Binding Fur-regulated basic protein A with a nanobody

The target is Fur-regulated basic protein A from Sediminibacillus, possibly a single domain of it: MNVISVNEQKRNQKAAENRRKMESALYKMGHFHAADGTPMERLSISDLTVEYASESCRTIKVKQVQTGVL

The starting nanobody, numbered sequentially like the target: QVQLVESGGGLVQAGGSLRLSCAASGFTFDIFLEGWYRQAPGKEREFVAAIDTGDGGTYYADSVKGRFTISRDNAKNTVYLQMNSLKPEDTAVYYCAVFYEGSGSGSDPEVYWGQGTQVTVSS

Predicted structure:
């Protein structure tokens, strides 16, 4: 009998939460569809994560700004 | 307090390899995405690679797929970027980024950026 471990269950739940966070953040950024017209909620997790990571540079609140030059 | 310690940048000839490291410590909330971004002179900062802390899934920009590999050592809270088959176009400051849910109730995602490490690829 294959039983999902407690740690695996926690990772799966965290991954699902991460998806919801990324979707919500993208909607707040005004980004509702991929370039091909696919809505965020229909993207694979892989495509959604790339959308989020690519769009996040400009709009997500930055706690520690590093310019490298004083 | 949160610290991101980057290392591994430098000068390398085209076709060469470098391995970047980013050690994270001192965070008070769960990180949900960790990654690398880069900014070349005269260009906007762009996504390079990321790893999801929930399922360990890895994600890459099209420009680096097949050449770069992101990985994570959970015991050390360290993320690595193995960069192979480097091209002059990869020349940039590479930034480690850590994404987490902010401290406020129902908070939006927030990001900590590292100070950046220079990668220079000569022909």

Every structure and binding effect described here is computed, not measured.

Does a mutant changing the binder's CDR2 aspartate 52 to tyrosine retain less affinity than the starting sequence?

Prediction: No, it retains about the same. Asp52 hydrogen-bonds to target Asn18, whereas the tyrosine packs against it, which may compensate. The edit is not kept.

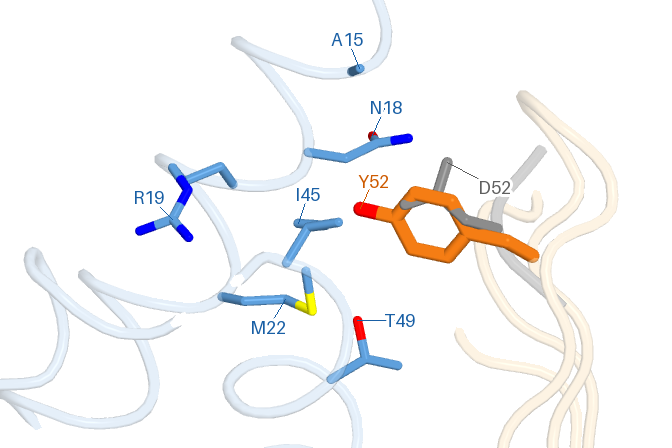
Aspartate 52 to tyrosine near target Asn18, with the old side chain gray, the new one orange and target residues blue. Each close-up shows one of several predicted models, with close polar atoms joined by dashes; the discussion ignores those that don't recur across predictions.

Would phenylalanine 99 to histidine, in CDR3, be considered an affinity-maturing change?

Prediction: Yes, it matures affinity. Phe99 packs against the target's helical Tyr52 and Ser56. Histidine still rests on Tyr52 and adds a hydrogen bond to it, so a small polar ring seems to suit this spot. Binder Asp30 also gains a salt bridge to target Lys21. This mutant becomes the parent sequence, the one that receives further edits.

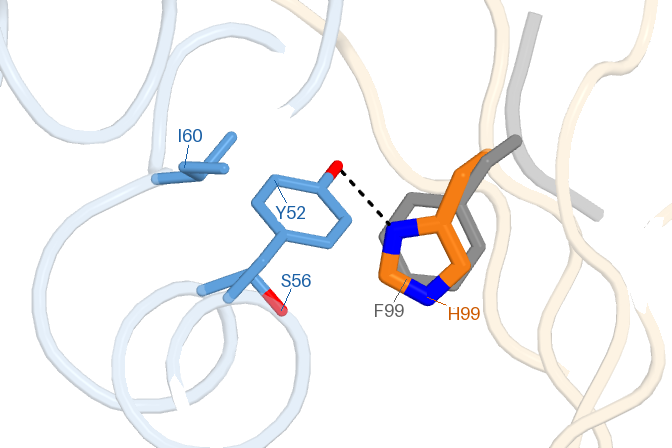
Phenylalanine 99 to histidine, with target Tyr52, Ser56 and Ile60.

Could aspartate 55 to threonine in CDR2, with glutamate 101 to tyrosine in CDR3, cost the binder some grip?

Prediction: No, the grip stays about as before. Position 55 loses its contact with target Ala15, position 101 trades a salt bridge to target Lys21 for packing, and the binder shifts. Neither original contact appears essential. The parent sequence stands.

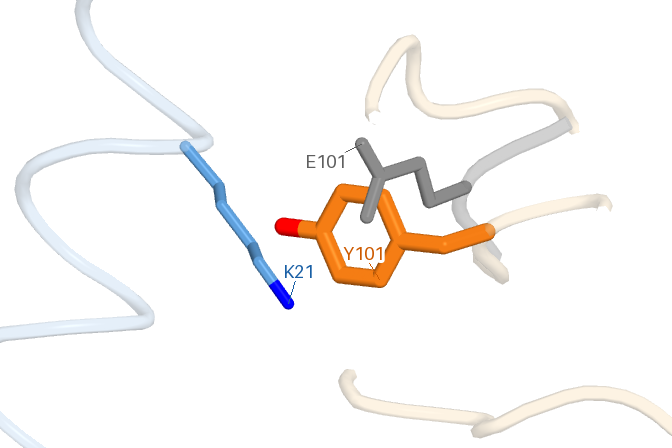
Glutamate 101 to tyrosine, with target Lys21.

Does a mutant combining CDR1 aspartate 30 to serine with histidine 99 to glycine retain less affinity than the parent sequence?

Prediction: Yes, it retains less, and no reliable binding arrangement emerges. Serine lacks the charge that pairs Asp30 with target Lys14 and Lys21, and glycine has no side chain to offer target Tyr52. Either loss could be responsible, and both edits are dropped.

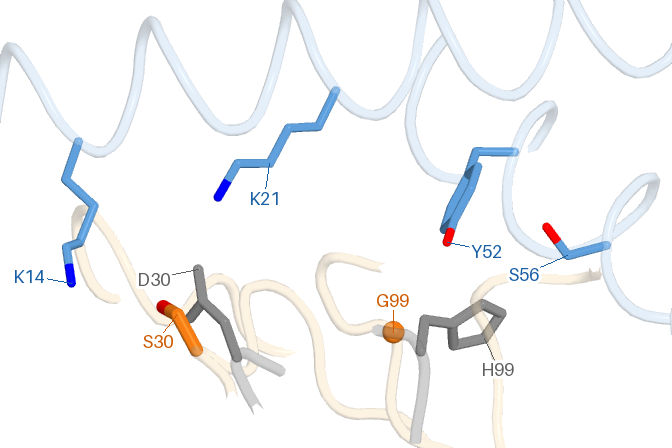
Histidine 99 to glycine and aspartate 30 to serine, with target Lys14, Lys21, Tyr52 and Ser56.

Would glutamate 101 to aspartate with aspartate 108 to glutamine, both in CDR3, mature affinity?

Prediction: No, affinity stays essentially flat. The shorter acid at 101 still forms a salt bridge with target Lys21. Asp108 lies against target Lys28, while Gln108 only grazes target Thr59 and Lys63. New framework contacts with target Cys57 and Ile60 may offset that loss. Neither edit is kept.

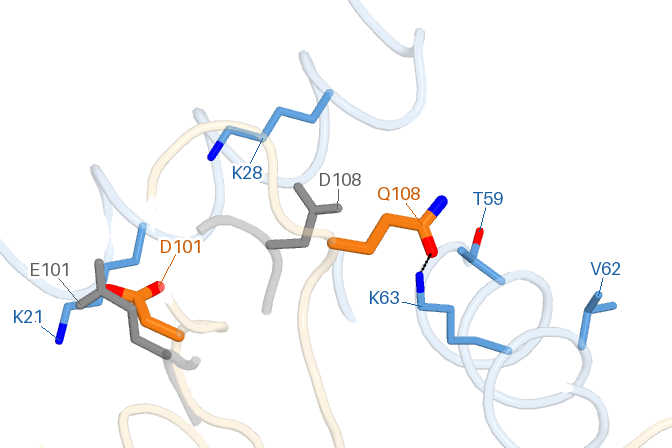
Aspartate 108 to glutamine and glutamate 101 to aspartate, with target Lys21, Lys28, Thr59 and Lys63.

Could aspartate 52 to asparagine, with CDR3 proline 109 to isoleucine, weaken the binder's hold?

Prediction: No, the hold is much the same. Asparagine preserves the hydrogen bond to target Asn18, suggesting that this bond needs no charge. Isoleucine, nonpolar like proline, still packs against target Ala25. The parent sequence is unchanged.

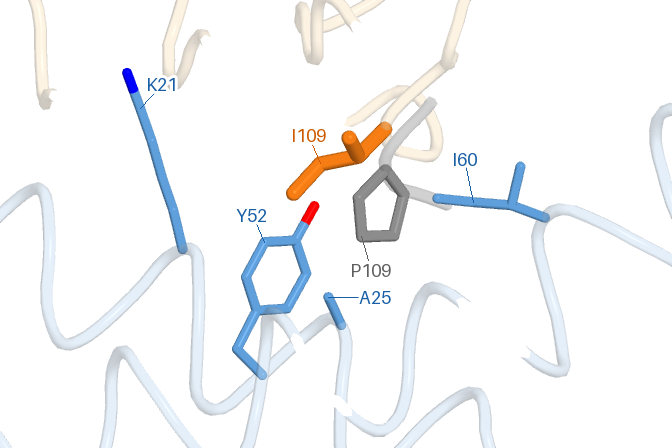
Proline 109 to isoleucine, with target Lys21, Ala25, Tyr52 and Ile60.

Does the CDR3 mutant with tyrosine 100 to phenylalanine and serine 107 to leucine retain less affinity?

Prediction: No, it retains about as much. Tyr100 and Ser107 only brush target Lys63 and Lys28, respectively, and neither replacement makes a lasting contact. The greasier side chains apparently find nothing to cover, and are not carried forward.

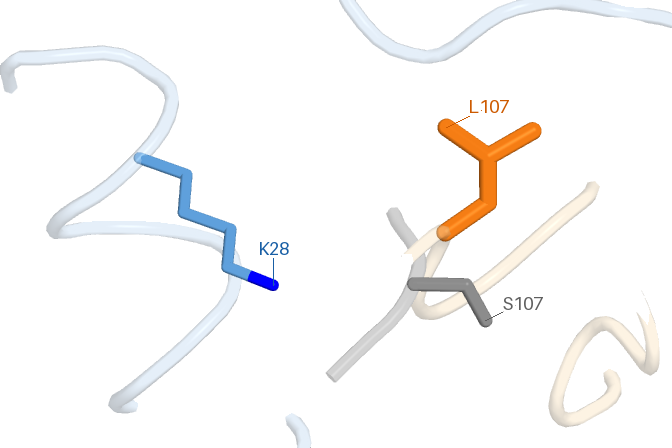
Serine 107 to leucine, with target Lys28.

Would glutamate 110 to tyrosine plus valine 111 to isoleucine, late in CDR3, count as affinity maturation?

Prediction: Yes, affinity improves. Tyrosine lies against target Lys63, as the glutamate does. Val111 only skims target Ile60, Lys63 and Gln64, but the larger isoleucine packs against Ser56 and Ile60, where the target's helix gives way to a loop. Better filling there is a plausible cause, though neither edit is tested alone. Both enter the parent sequence.

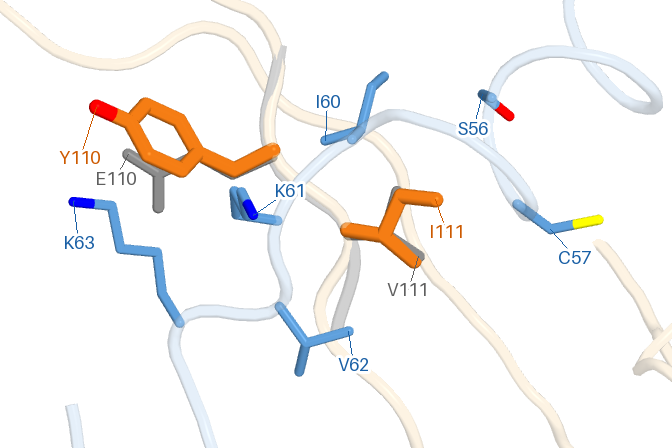
Valine 111 to isoleucine and glutamate 110 to tyrosine, with target Ser56, Ile60 and Lys63.

Could CDR1 phenylalanine 32 to glutamine, with histidine 99 to phenylalanine, cost the binder some of its grip?

Prediction: Yes, the grip loosens sharply, leaving no dependable model of the complex. In the parent sequence, Phe32 packs against target Asn18, Lys21, Met22 and Tyr52, a patch that flexible, polar glutamine probably covers poorly. Phenylalanine at 99 also cannot hydrogen-bond to Tyr52. The blame cannot be divided, and both edits are discarded.

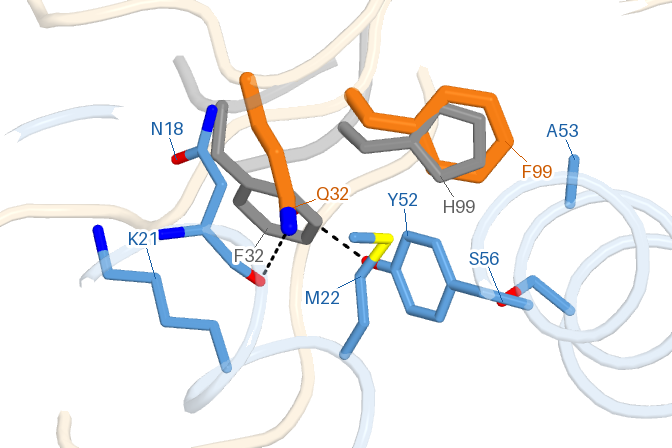
Phenylalanine 32 to glutamine and histidine 99 to phenylalanine, with target Asn18, Lys21, Met22 and Tyr52.

Does the mutant with aspartate 52 to threonine and histidine 99 to tyrosine retain less affinity than the parent sequence?

Prediction: Yes, it retains far less. Thr52 hardly reaches target Asn18, and Tyr99 packs against target Tyr52 and Ser56 without histidine's hydrogen bond. Binder Asp30 loses both salt bridges and Phe32 its backbone bond to Asn18, so the disturbance seems to spread to CDR1. The parent sequence stays.

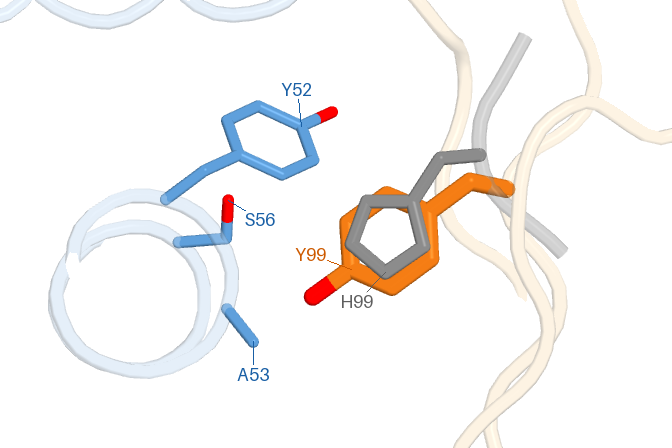
Histidine 99 to tyrosine, with target Tyr52, Ala53 and Ser56.

Would CDR2 glycine 54 to tryptophan, with glutamate 101 to glutamine, be an affinity-maturing change?

Prediction: No, it erodes affinity severely. Gly54 sits lightly against the target helix at Arg11, Lys14, Ala15 and Asn18. Tryptophan packs against Lys14, while Gln101 exchanges the salt bridge to target Lys21 for a hydrogen bond. Binder Phe32 loses its contacts with Lys21 and Met22 and its bond to Asn18. Since tyrosine at 101 is tolerated in another mutant, crowding by tryptophan is the likelier cause. Neither edit is kept.

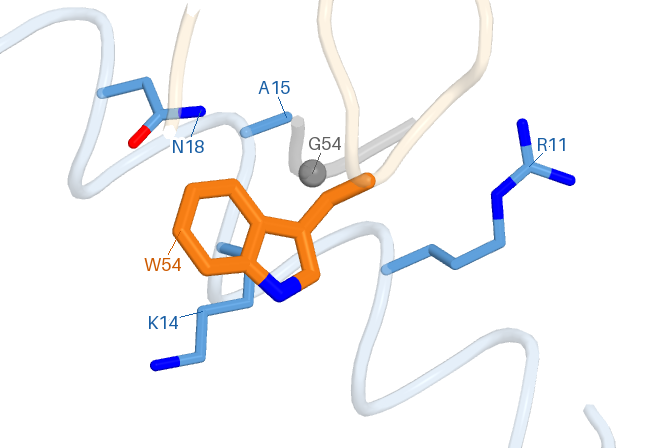
Glycine 54 to tryptophan, with target Arg11, Lys14, Ala15 and Asn18.

Could histidine 99 to tyrosine, on its own, loosen the binder's grip?

Prediction: Yes, it loosens greatly, and the binder cannot be placed with confidence. Tyrosine can form hydrogen bonds, but its hydroxyl lies farther out than histidine's nitrogens, probably in the wrong place for target Tyr52. This edit alone could account for the setback seen alongside Thr52. His99 stays.

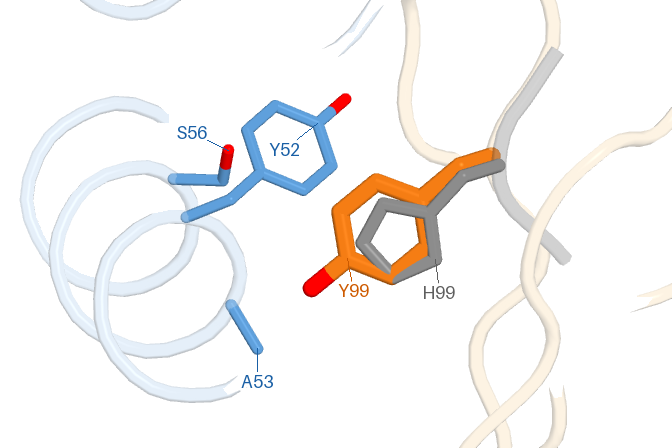
Histidine 99 to tyrosine as a single edit, with target Tyr52, Ala53 and Ser56.

Does a mutant pairing aspartate 52 to asparagine with histidine 99 to tyrosine retain less affinity?

Prediction: Yes, much less, again without a trustworthy arrangement. Asn52 can bond to target Asn18 when His99 is present, so the likely cause is tyrosine replacing histidine beside target Tyr52. The parent sequence is retained.

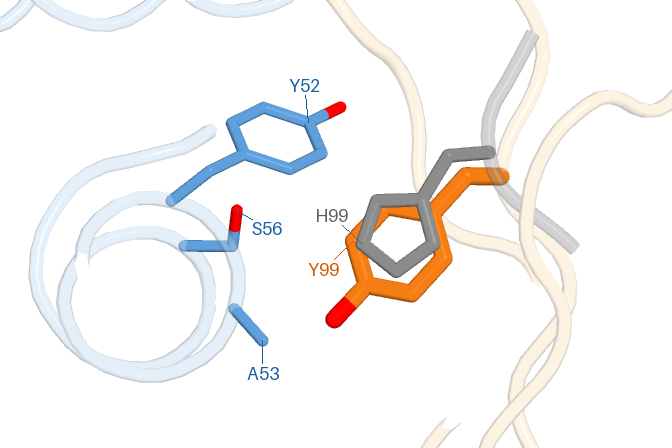
Histidine 99 to tyrosine in the Asn52 mutant, with target Tyr52, Ala53 and Ser56.

Would aspartate 30 to tyrosine with aspartate 55 to alanine mature affinity?

Prediction: No, it erodes affinity. Tyr30 leans on target Lys14 but cannot replace the salt bridges to Lys14 and Lys21, and Ala55 loses touch with target Ala15. Binder Phe32 and Asp52 also lose their hydrogen bonds to target Asn18. The Ala15 contact appears dispensable in other mutants, which points tentatively to position 30. Both edits are dropped.

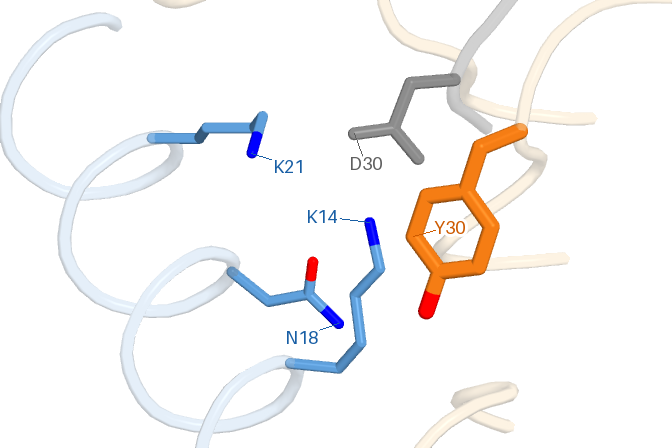
Aspartate 30 to tyrosine, with target Lys14, Asn18 and Lys21.

Could CDR1 isoleucine 31 to threonine, with glutamate 101 to threonine, cost the binder some grip?

Prediction: No, the grip tightens. Ile31 scarcely meets target Lys14, whereas Thr31 makes a backbone hydrogen bond with it. Thr101 gives up the salt bridge to target Lys21 but still packs against it. The new bond may help, although the edits are not separated, and the gain comes despite binder Asp30 nearing the like-charged target Glu17. This mutant becomes the parent sequence.

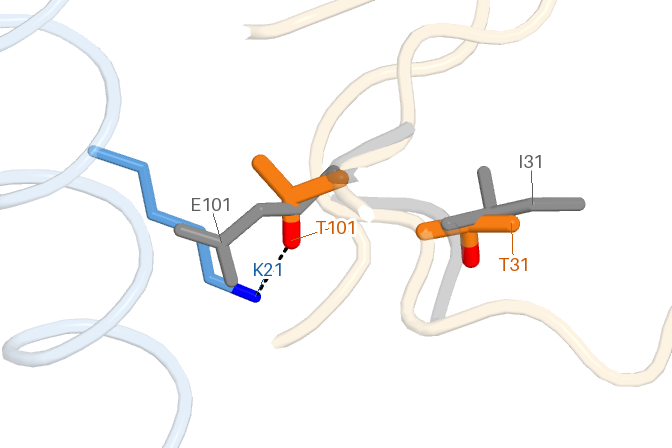
Glutamate 101 to threonine and isoleucine 31 to threonine, with target Lys21.

Does the CDR2 mutant with glycine 54 to tryptophan and tyrosine 59 to tryptophan retain less affinity?

Prediction: Yes, far less, and no convincing complex forms. In the parent sequence, Tyr59 packs against target Ile45, Ser46 and Thr49, and Gly54 lies near the helix bearing target Asn18. Tryptophan may be too bulky for either site, so neither can be singled out. Neither edit is kept.

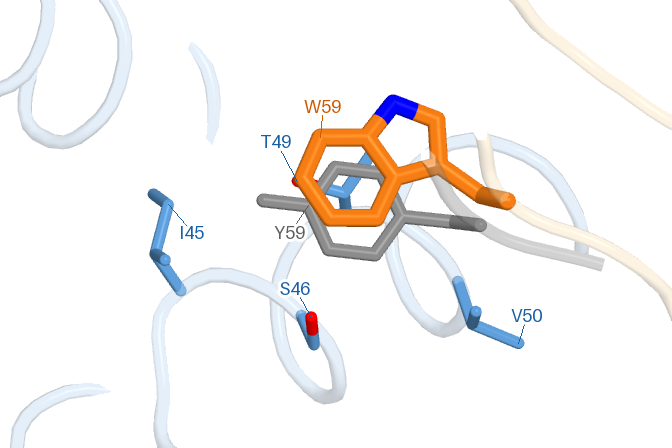
Tyrosine 59 to tryptophan, with target Ile45, Ser46, Thr49 and Val50.

The best design carries Thr31, His99, Thr101, Tyr110 and Ile111. It is predicted to bind far better than the start, with moderate confidence in its interface.

Its sequence is: QVQLVESGGGLVQAGGSLRLSCAASGFTFDTFLEGWYRQAPGKEREFVAAIDTGDGGTYYADSVKGRFTISRDNAKNTVYLQMNSLKPEDTAVYYCAVHYTGSGSGSDPYIYWGQGTQVTVSS

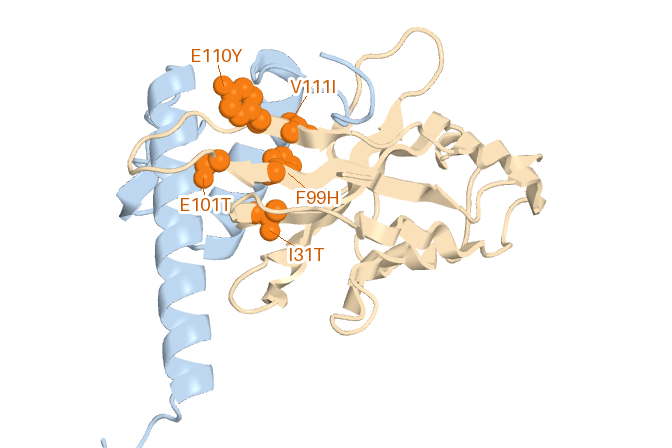
The final complex, with the target pale blue, the binder pale orange and side chains that differ from the start as orange spheres.

The predictions favor a binder that grips both the target helix bearing Lys14, Asn18 and Lys21 and the one bearing Tyr52. The clearest preference is histidine at binder position 99, a compact ring that packs against and hydrogen-bonds to target Tyr52. Paired edits suggest keeping an acid at 30 for the two lysines, an aromatic ring at 32, glycine at 54 and tyrosine at 59. They also favor Thr31 with Thr101, and Tyr110 with the nonpolar Ile111 against target Ser56 and Ile60. Binder Leu33, Tyr37, Phe47 and Trp113 provide further packing but are untested.

Positions 52, 55, 100 and 107 to 109 appear more forgiving, and 101 needs no charge. The predictions argue against tyrosine or phenylalanine at 99 and, less directly, against glycine there, tryptophan at 54, or removing the charge at 30 or the ring at 32.